# Editing a minibinder against a LexA repressor DNA-binding domain-containing protein

The target is a LexA repressor DNA-binding domain-containing protein from a Chloroflexota bacterium.

Target sequence: MKTCPNIPDSYMNNPAVRFVLEQRSSAEKTIASCDKLLAQYVVENLPDNEVNITLPDLTPTQDEALCFIVHNYISKGESPTLREIMNHMGWHWTNSASNVVAALEKKGYLQKTKHGHRSIVPLYNRERRRVPQNERKQGGGV

Starting binder: MSEVDERLDELNKMMYAAAERDDVEAFREAYEAFLKVLAEAGMPPDLEYARENFGELWKELLARQ

Computed backbone of the complex, before any changes:
């Protein structure tokens, strides 16, 4: 990664230089915050080293839909609804999302639970690595 | 769009029913109609999905022959 340029001390009194350095500092803080969130997602969702080679290939459409489902599951603690999948994919036919979810389930990348609220559980990601399962639903539950 | 959705739902049911009874001709006819409806409605993401999804179903049907 590139480091901050070396700026001579005499330039630090220039208001334009100070303004630019302040803007850069703000951007660096934003990047650091994003890096922390990404690192947290990687740790919480780090795939094990095992690749499940028994899983069939995905079509490009199935691949994109799975990626969205896995991302939502990891980042939000719950899988997306069928409507959210449709919106992400740009589909207008109402059963397109249910059909792609059925195809992914048949291929072994996800399963549906019998209890219908956000019932999609991703099992493997696009690299055929196991998706860590969320335990959030038990935390704080009364 | 509800009329387009209803036609697509009907054709979707026809395709899966044809696959269940191993009727290749009925499947192909419904599949071609499904794609035509999507093309005429101007729904390119759905059209690409349909080619991929029902192409796989077609291959499965042929493998059972």
């Amino acid at each position: 990664m590139k480091t901050c340029p070396n700026i001579p001390d005499s330039y630090m009194n220039n208001p334009a230089v100070r303004f630019v350095l302040e803007q850069r500092s703000s951007a660096e803080k934003t990047i650091a915050s994003c890096d922390k969130l990404l690192a947290q997602y990687v740790v919480e969702n780090l795939p094990d080293n095992e690749v499940n080679i028994t899983l069939p290939d995905l079509t490009p459409t199935q691949d994109e839909a799975l990626c969205f489902i896995v991302h939502n599951y990891i980042s939000k603690g719950e899988s997306p609804t069928l409507r959210e999948i449709m919106n992400h994919m740009g589909w207008h036919w109402t059963n397109s999302a249910s059909n792609v979810v059925a195809a992914l389930e048949k291929k072994g990348y996800l399963q549906k639970t019998k209890h219908g609220h956000r019932s999609i559980v991703p099992l493997y990601n696009r690299e055929r690595r196991r998706v860590p399962q969320n335990e959030r639903k038990q935390g704080g539950g009364v | 769009m509800s009329e387009v959705d209803e036609r697509l739902d009907e054709l979707n049911k026809m395709m899966y029913a044809a696959a269940e009874r191993d009727d290749v001709e009925a499947f192909r006819e419904a599949y071609e109609a499904f794609l035509k409806v999507l093309a005429e409605a101007g729904m390119p993401p759905d059209l690409e999905y349909a080619r991929e999804n029902f192409g796989e179903l077609w291959k499965e049907l042929l493998a059972r022959q």

Every structure and outcome here is a computed prediction, with no laboratory measurement behind it.

1. The predicted effect of changing the binder's D to Y at position 9 and D to N at position 46 is much weaker binding. In the starting binder, D9 on helix 1 hydrogen-bonds to target W93 and N95, while D46 on helix 3 bonds to the backbone of target H92 and W93. Both edits remove a carboxylate, a good hydrogen-bond acceptor, which may be why the variant finds no reliable pose. The start remains the working design.

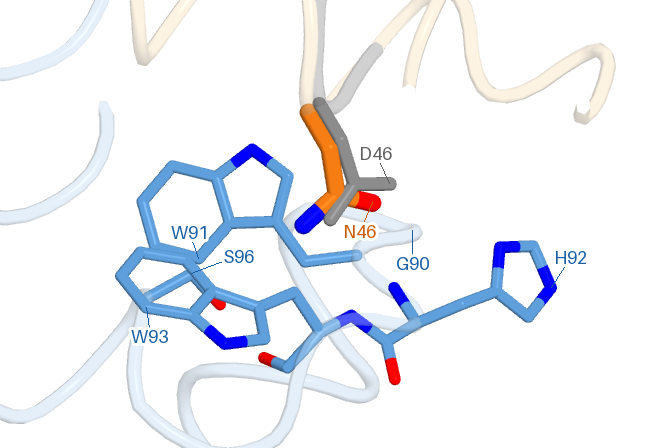
D to N at position 46 near target W91, H92 and W93, with the old side chain gray, the new one orange and the target blue. Here and below, any dashes link polar atoms that lie close in one sampled model; the text goes by what most predictions agree on, which may be fewer bonds.

2. Relative to the working design, a variant with E to R at position 48 and E to D at position 52 is predicted to bind better. On helix 3, E48 has no lasting partner, whereas R48 grazes target T61. The shorter D52 keeps the hydrogen bonds to target T59 and T61 but leaves P60. Elsewhere, binder D5 and F54 gain contacts with target T94 and W93, and binder E60 loses its salt bridge to target K106. Either edit could be responsible, and both are kept.

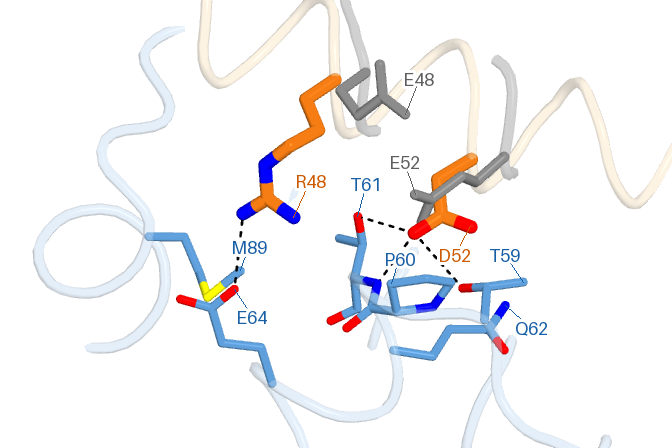
E to D at position 52 and E to R at position 48, near target T59, P60, T61 and E64.

3. Evaluating A to E at position 39 and K to R at position 59 suggests better predicted binding. These positions, on helices 2 and 3, have no consistent contact with the target before or after, so the contacts do not explain the gain. Both edits are carried forward.

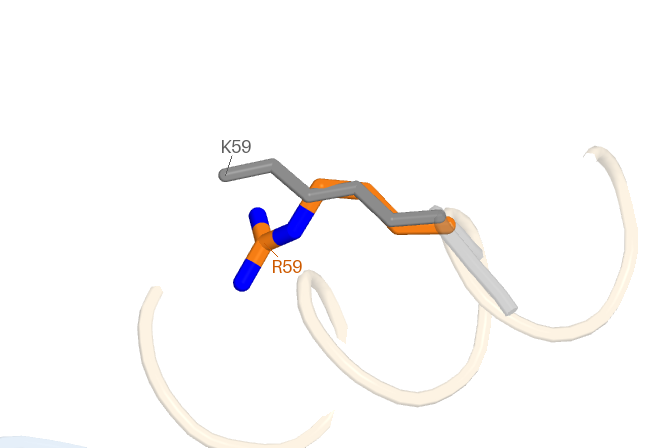
K to R at position 59, with no target residue near enough to draw.

4. Calculations indicate that D to Q at position 46 and D to E at position 52 strongly disfavor complex formation. Binder D46 grips the backbone of target H92 and W93, and binder D52 bonds to target T59 and T61. The variant cannot be placed with confidence. Since E52 is tolerated in the starting design, the longer, neutral Q46 is the likelier cause. Neither edit is kept.

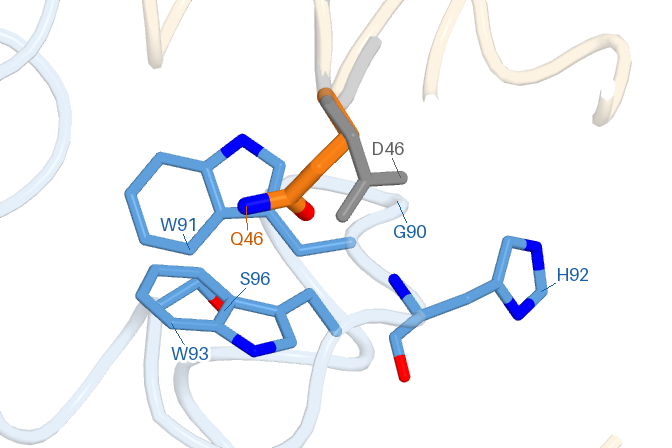
D to Q at position 46, near target W91, H92, W93 and S96.

5. Changing D to E at position 46 and D to T at position 52 seems to diminish predicted affinity sharply. No dependable pose remains. Binder E46 keeps the charge but may overshoot the backbone of target H92 and W93, while binder T52 offers target T59 and T61 a hydroxyl in place of a carboxylate. The pair is dropped.

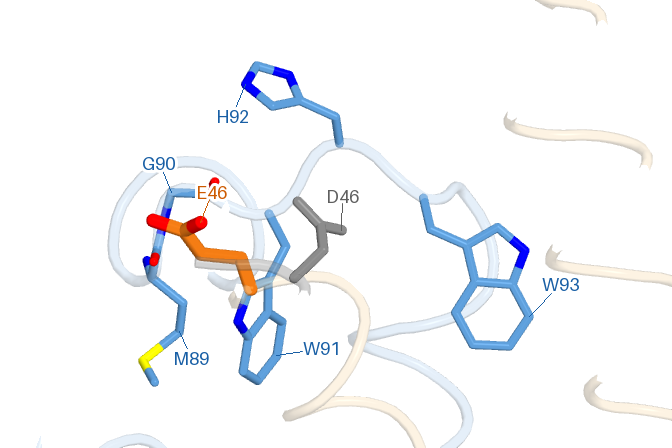
D to E at position 46, near target W91, H92 and W93.

6. The predicted effect of D to E at position 52 and N to H at position 53 is much weaker binding. Binder E52 still bonds to target T61 but trades T59 for P60. Binder N53 hydrogen-bonds to target Q62, whereas H53 rests against target N99, and binder Y49 loses its bond to that residue. The bulkier ring may disturb this polar network. The working design stands.

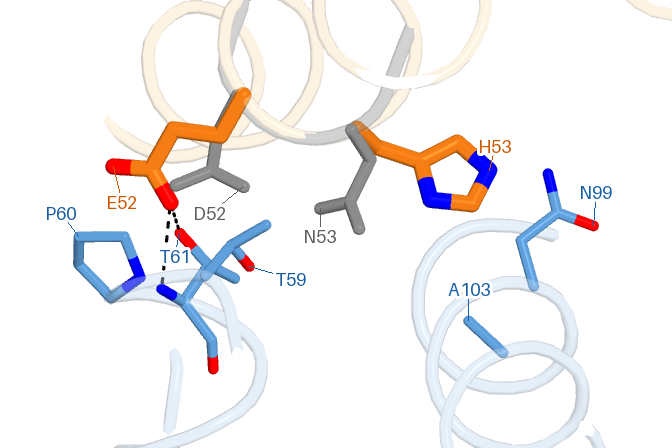
D to E at position 52 and N to H at position 53, near target T59, P60, T61 and N99.

7. Relative to the working design, a variant with Y to R at position 16 and Y to V at position 49 is expected to bind far worse. Binder Y16 only brushes target N99, but binder Y49 hydrogen-bonds to it and nestles among target T61, W91, W93, S96 and V100. Valine is presumably too small to fill that space, and no convincing complex emerges. Both edits are discarded.

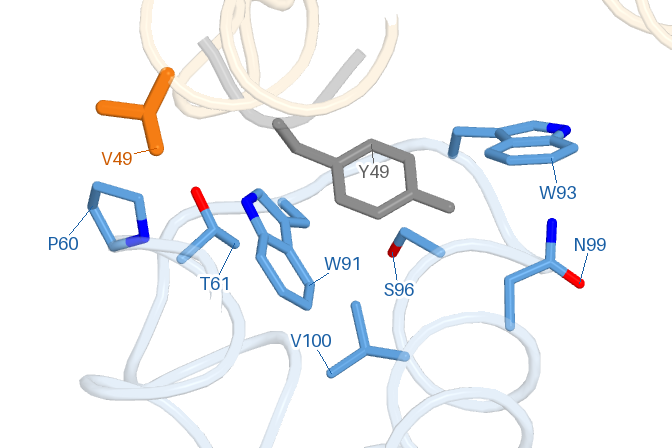
Y to V at position 49, among target T61, W91, W93, S96, N99 and V100.

8. Evaluating D to E at position 46 and Y to D at position 49 suggests far poorer predicted binding. The first edit lengthens the acid that meets the target's loop backbone. The second puts a charge where a ring lies against target W91, W93 and V100. Either could explain the lack of a settled pose, and neither is retained.

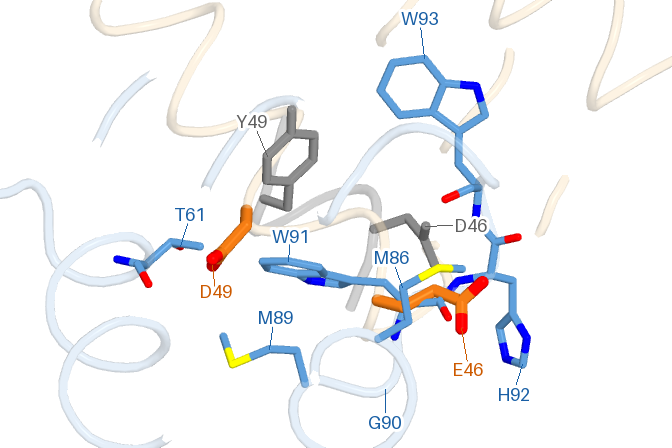
D to E at position 46 and Y to D at position 49, near target T61, W91, H92 and W93.

9. Calculations indicate that D to P at position 9 and D to E at position 52 strongly disfavor complex formation. Proline cannot reproduce binder D9's hydrogen bonds to target W93 and N95, and it may kink helix 1. That plausibly matters more than a longer acid beside target T61, though the variant's pose is too uncertain to tell. The pair is rejected.

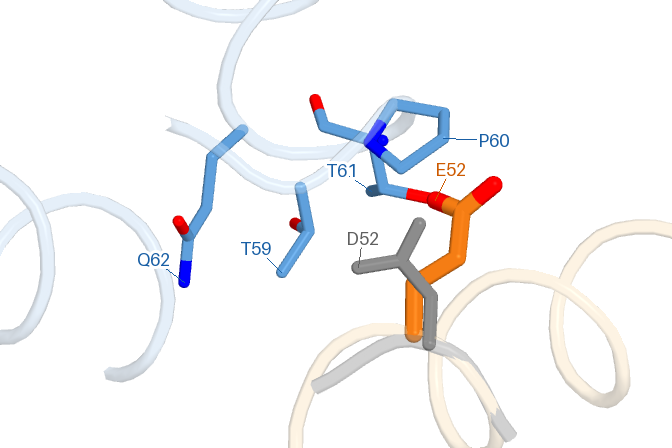
D to E at position 52, near target T59, P60, T61 and Q62.

10. Changing N to E at position 53 and F to D at position 54 seems to diminish predicted affinity greatly. In the working design, N53 bonds to target Q62 and F54 leans on target W93. The variant has no trustworthy pose, perhaps because a small acid cannot replace aromatic packing, or because glutamate is too long at position 53. Neither edit goes forward.

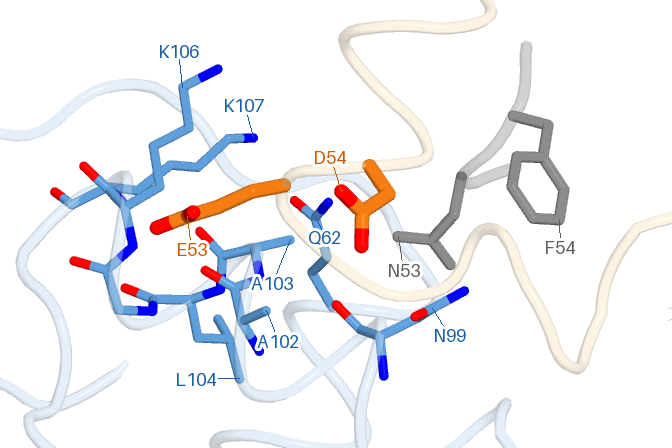
N to E at position 53 and F to D at position 54, near target Q62, N99, K106 and K107.

11. The predicted effect of R to E at position 48 and D to E at position 52 is weaker binding. In the working design, R48 now forms a salt bridge with target E64, which a glutamate cannot make. Binder E52 keeps the bonds to target T59 and T61, but binder N53 and E56 lose contacts with target Q62 and T59, respectively. This reversal of round 2 agrees with that round's result and is not kept.

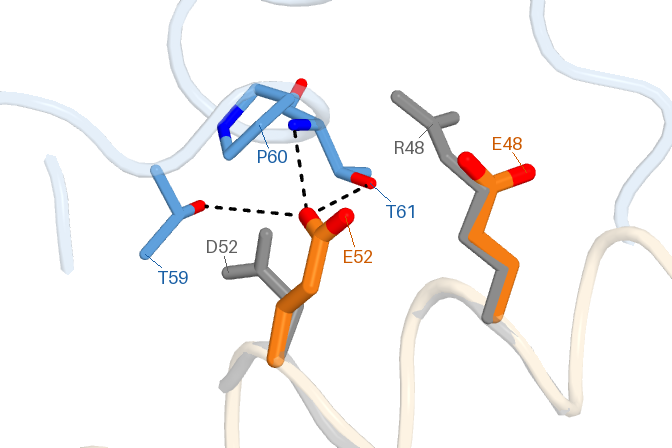
D to E at position 52 and R to E at position 48, near target T59, P60 and T61.

12. Relative to the working design, a variant with D to E at position 5 and Y to H at position 49 is predicted to bind far worse. Either acid at position 5 only skims the target. Binder H49 stays against target T61, W91 and S96 but loses W93, V100 and the bond to N99. The pose shifts, breaking binder N12's bond to target N99 and bringing binder R64 near the like charge of target K106. The smaller ring is the likelier cause, and both edits are dropped.

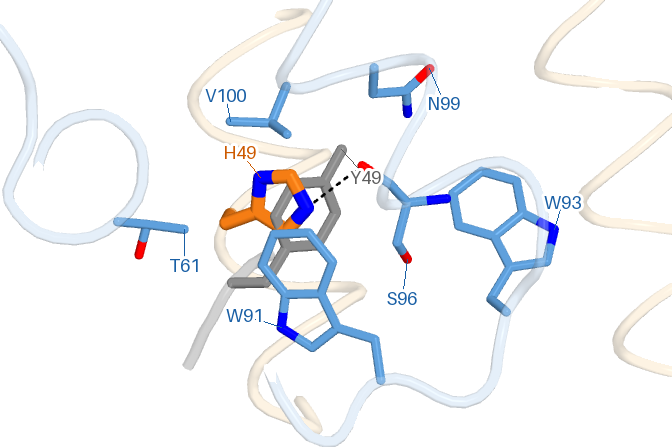
Y to H at position 49, among target T61, W91, W93, S96, N99 and V100.

13. Evaluating Y to E at position 16 and F to L at position 34 suggests far poorer predicted binding. Binder Y16 is peripheral, while F34 reaches from helix 2 to target W93. Leucine may cradle that tryptophan less well, but without a credible pose or separate edits the cause stays open. The working design is unchanged.

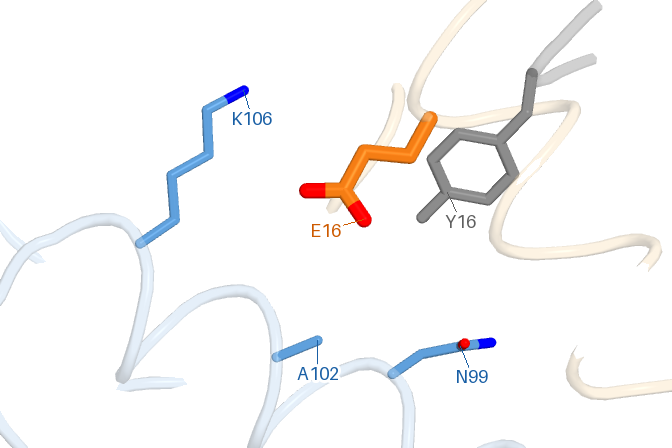
Y to E at position 16, near target N99, A102 and K106.

14. Calculations indicate that N to F at position 12 and R to K at position 48 strongly disfavor complex formation. Binder N12 touches target W93 and bonds to target N99. Phenylalanine cannot make that bond and may crowd the site, whereas lysine could in principle still pair with target E64. No firm pose is available to check this, and neither edit is kept.

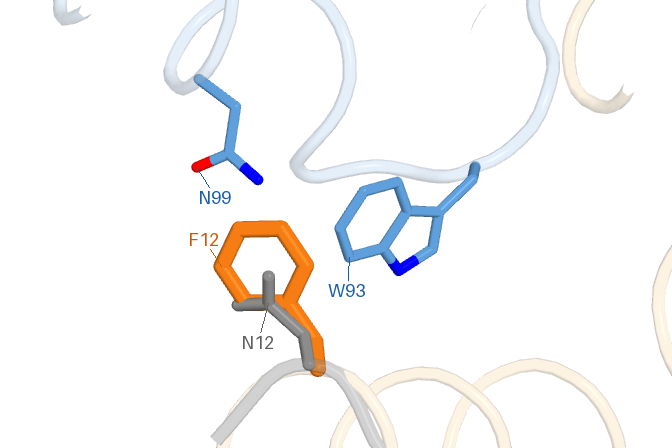
N to F at position 12, near target W93 and N99.

15. Changing D to L at position 9 and Y to L at position 49 seems to diminish predicted affinity severely. Leucine side chains cannot supply binder D9's hydrogen bonds to target W93 and N95, or binder Y49's to target N99. The variant has no well-defined pose, suggesting that hydrophobic bulk falls short at one or both sites. The pair is discarded.

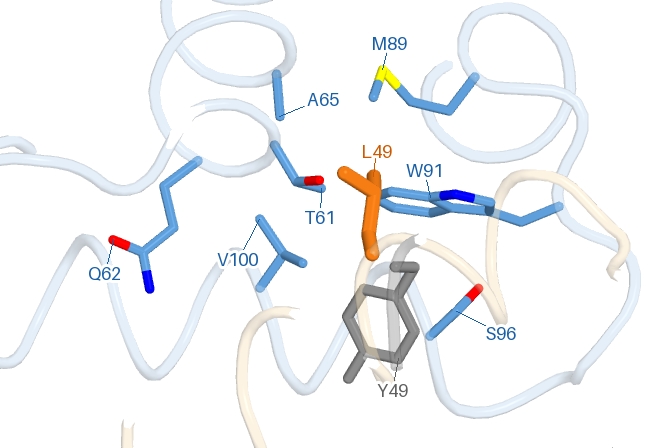
Y to L at position 49, among target T61, W91, S96 and V100.

16. The predicted effect of P to G at position 45 and N to D at position 53 is stronger binding. Binder G45 gives up proline's contact with target G90 but keeps the backbone bond to target W91. Binder D53 bonds to and lies against both target T59 and Q62, taking over T59 from binder D52. Binder D46 gains a bond to target S96, and binder M43 meets target W93 as binder F54 leaves it. Glycine's flexibility, the new carboxylate or both may improve the fit. Both edits are kept.

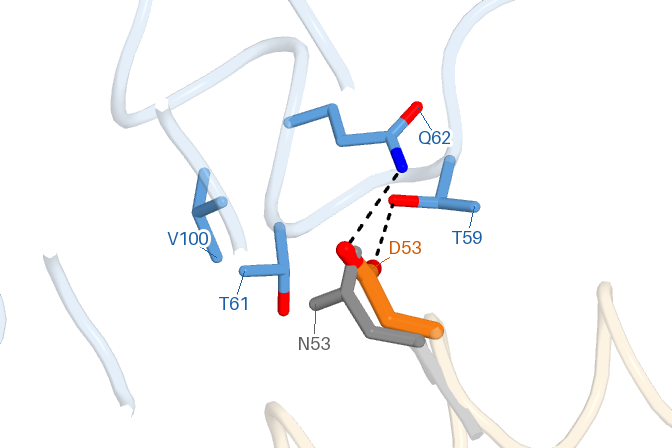
N to D at position 53, near target T59, T61, Q62 and V100.

The best design combines the edits of rounds 2, 3 and 16. It is predicted to bind far better than the start, with a confidently modelled interface.

Final binder: MSEVDERLDELNKMMYAAAERDDVEAFREAYEAFLKVLEEAGMPGDLRYARDDFGELWRELLARQ

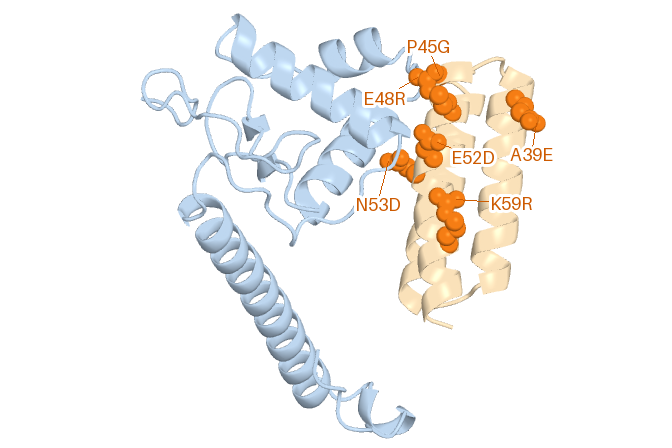
The final complex, with the target pale blue, the binder pale orange and side chains that differ from the start as orange spheres.

The predictions favor a binder that surrounds target W93 with hydrophobic L8, F34 and M43, while small polar D9 and N12 bond to target N95 and N99. They favor aspartate at position 46 for the backbone of target H92 and W93, and tyrosine at position 49 to combine broad packing with a bond to target N99. Along helix 3, they prefer arginine at position 48 opposite target E64, and short acids at positions 52 and 53 against target T59 through Q62. Glycine at position 45 suffices for the backbone bond to target W91.

They argue against lengthening or neutralizing binder D46, shrinking Y49, replacing the rings at positions 34 and 54, and making positions 9 or 12 nonpolar. Because every round pairs two edits, each preference at a single position remains an inference.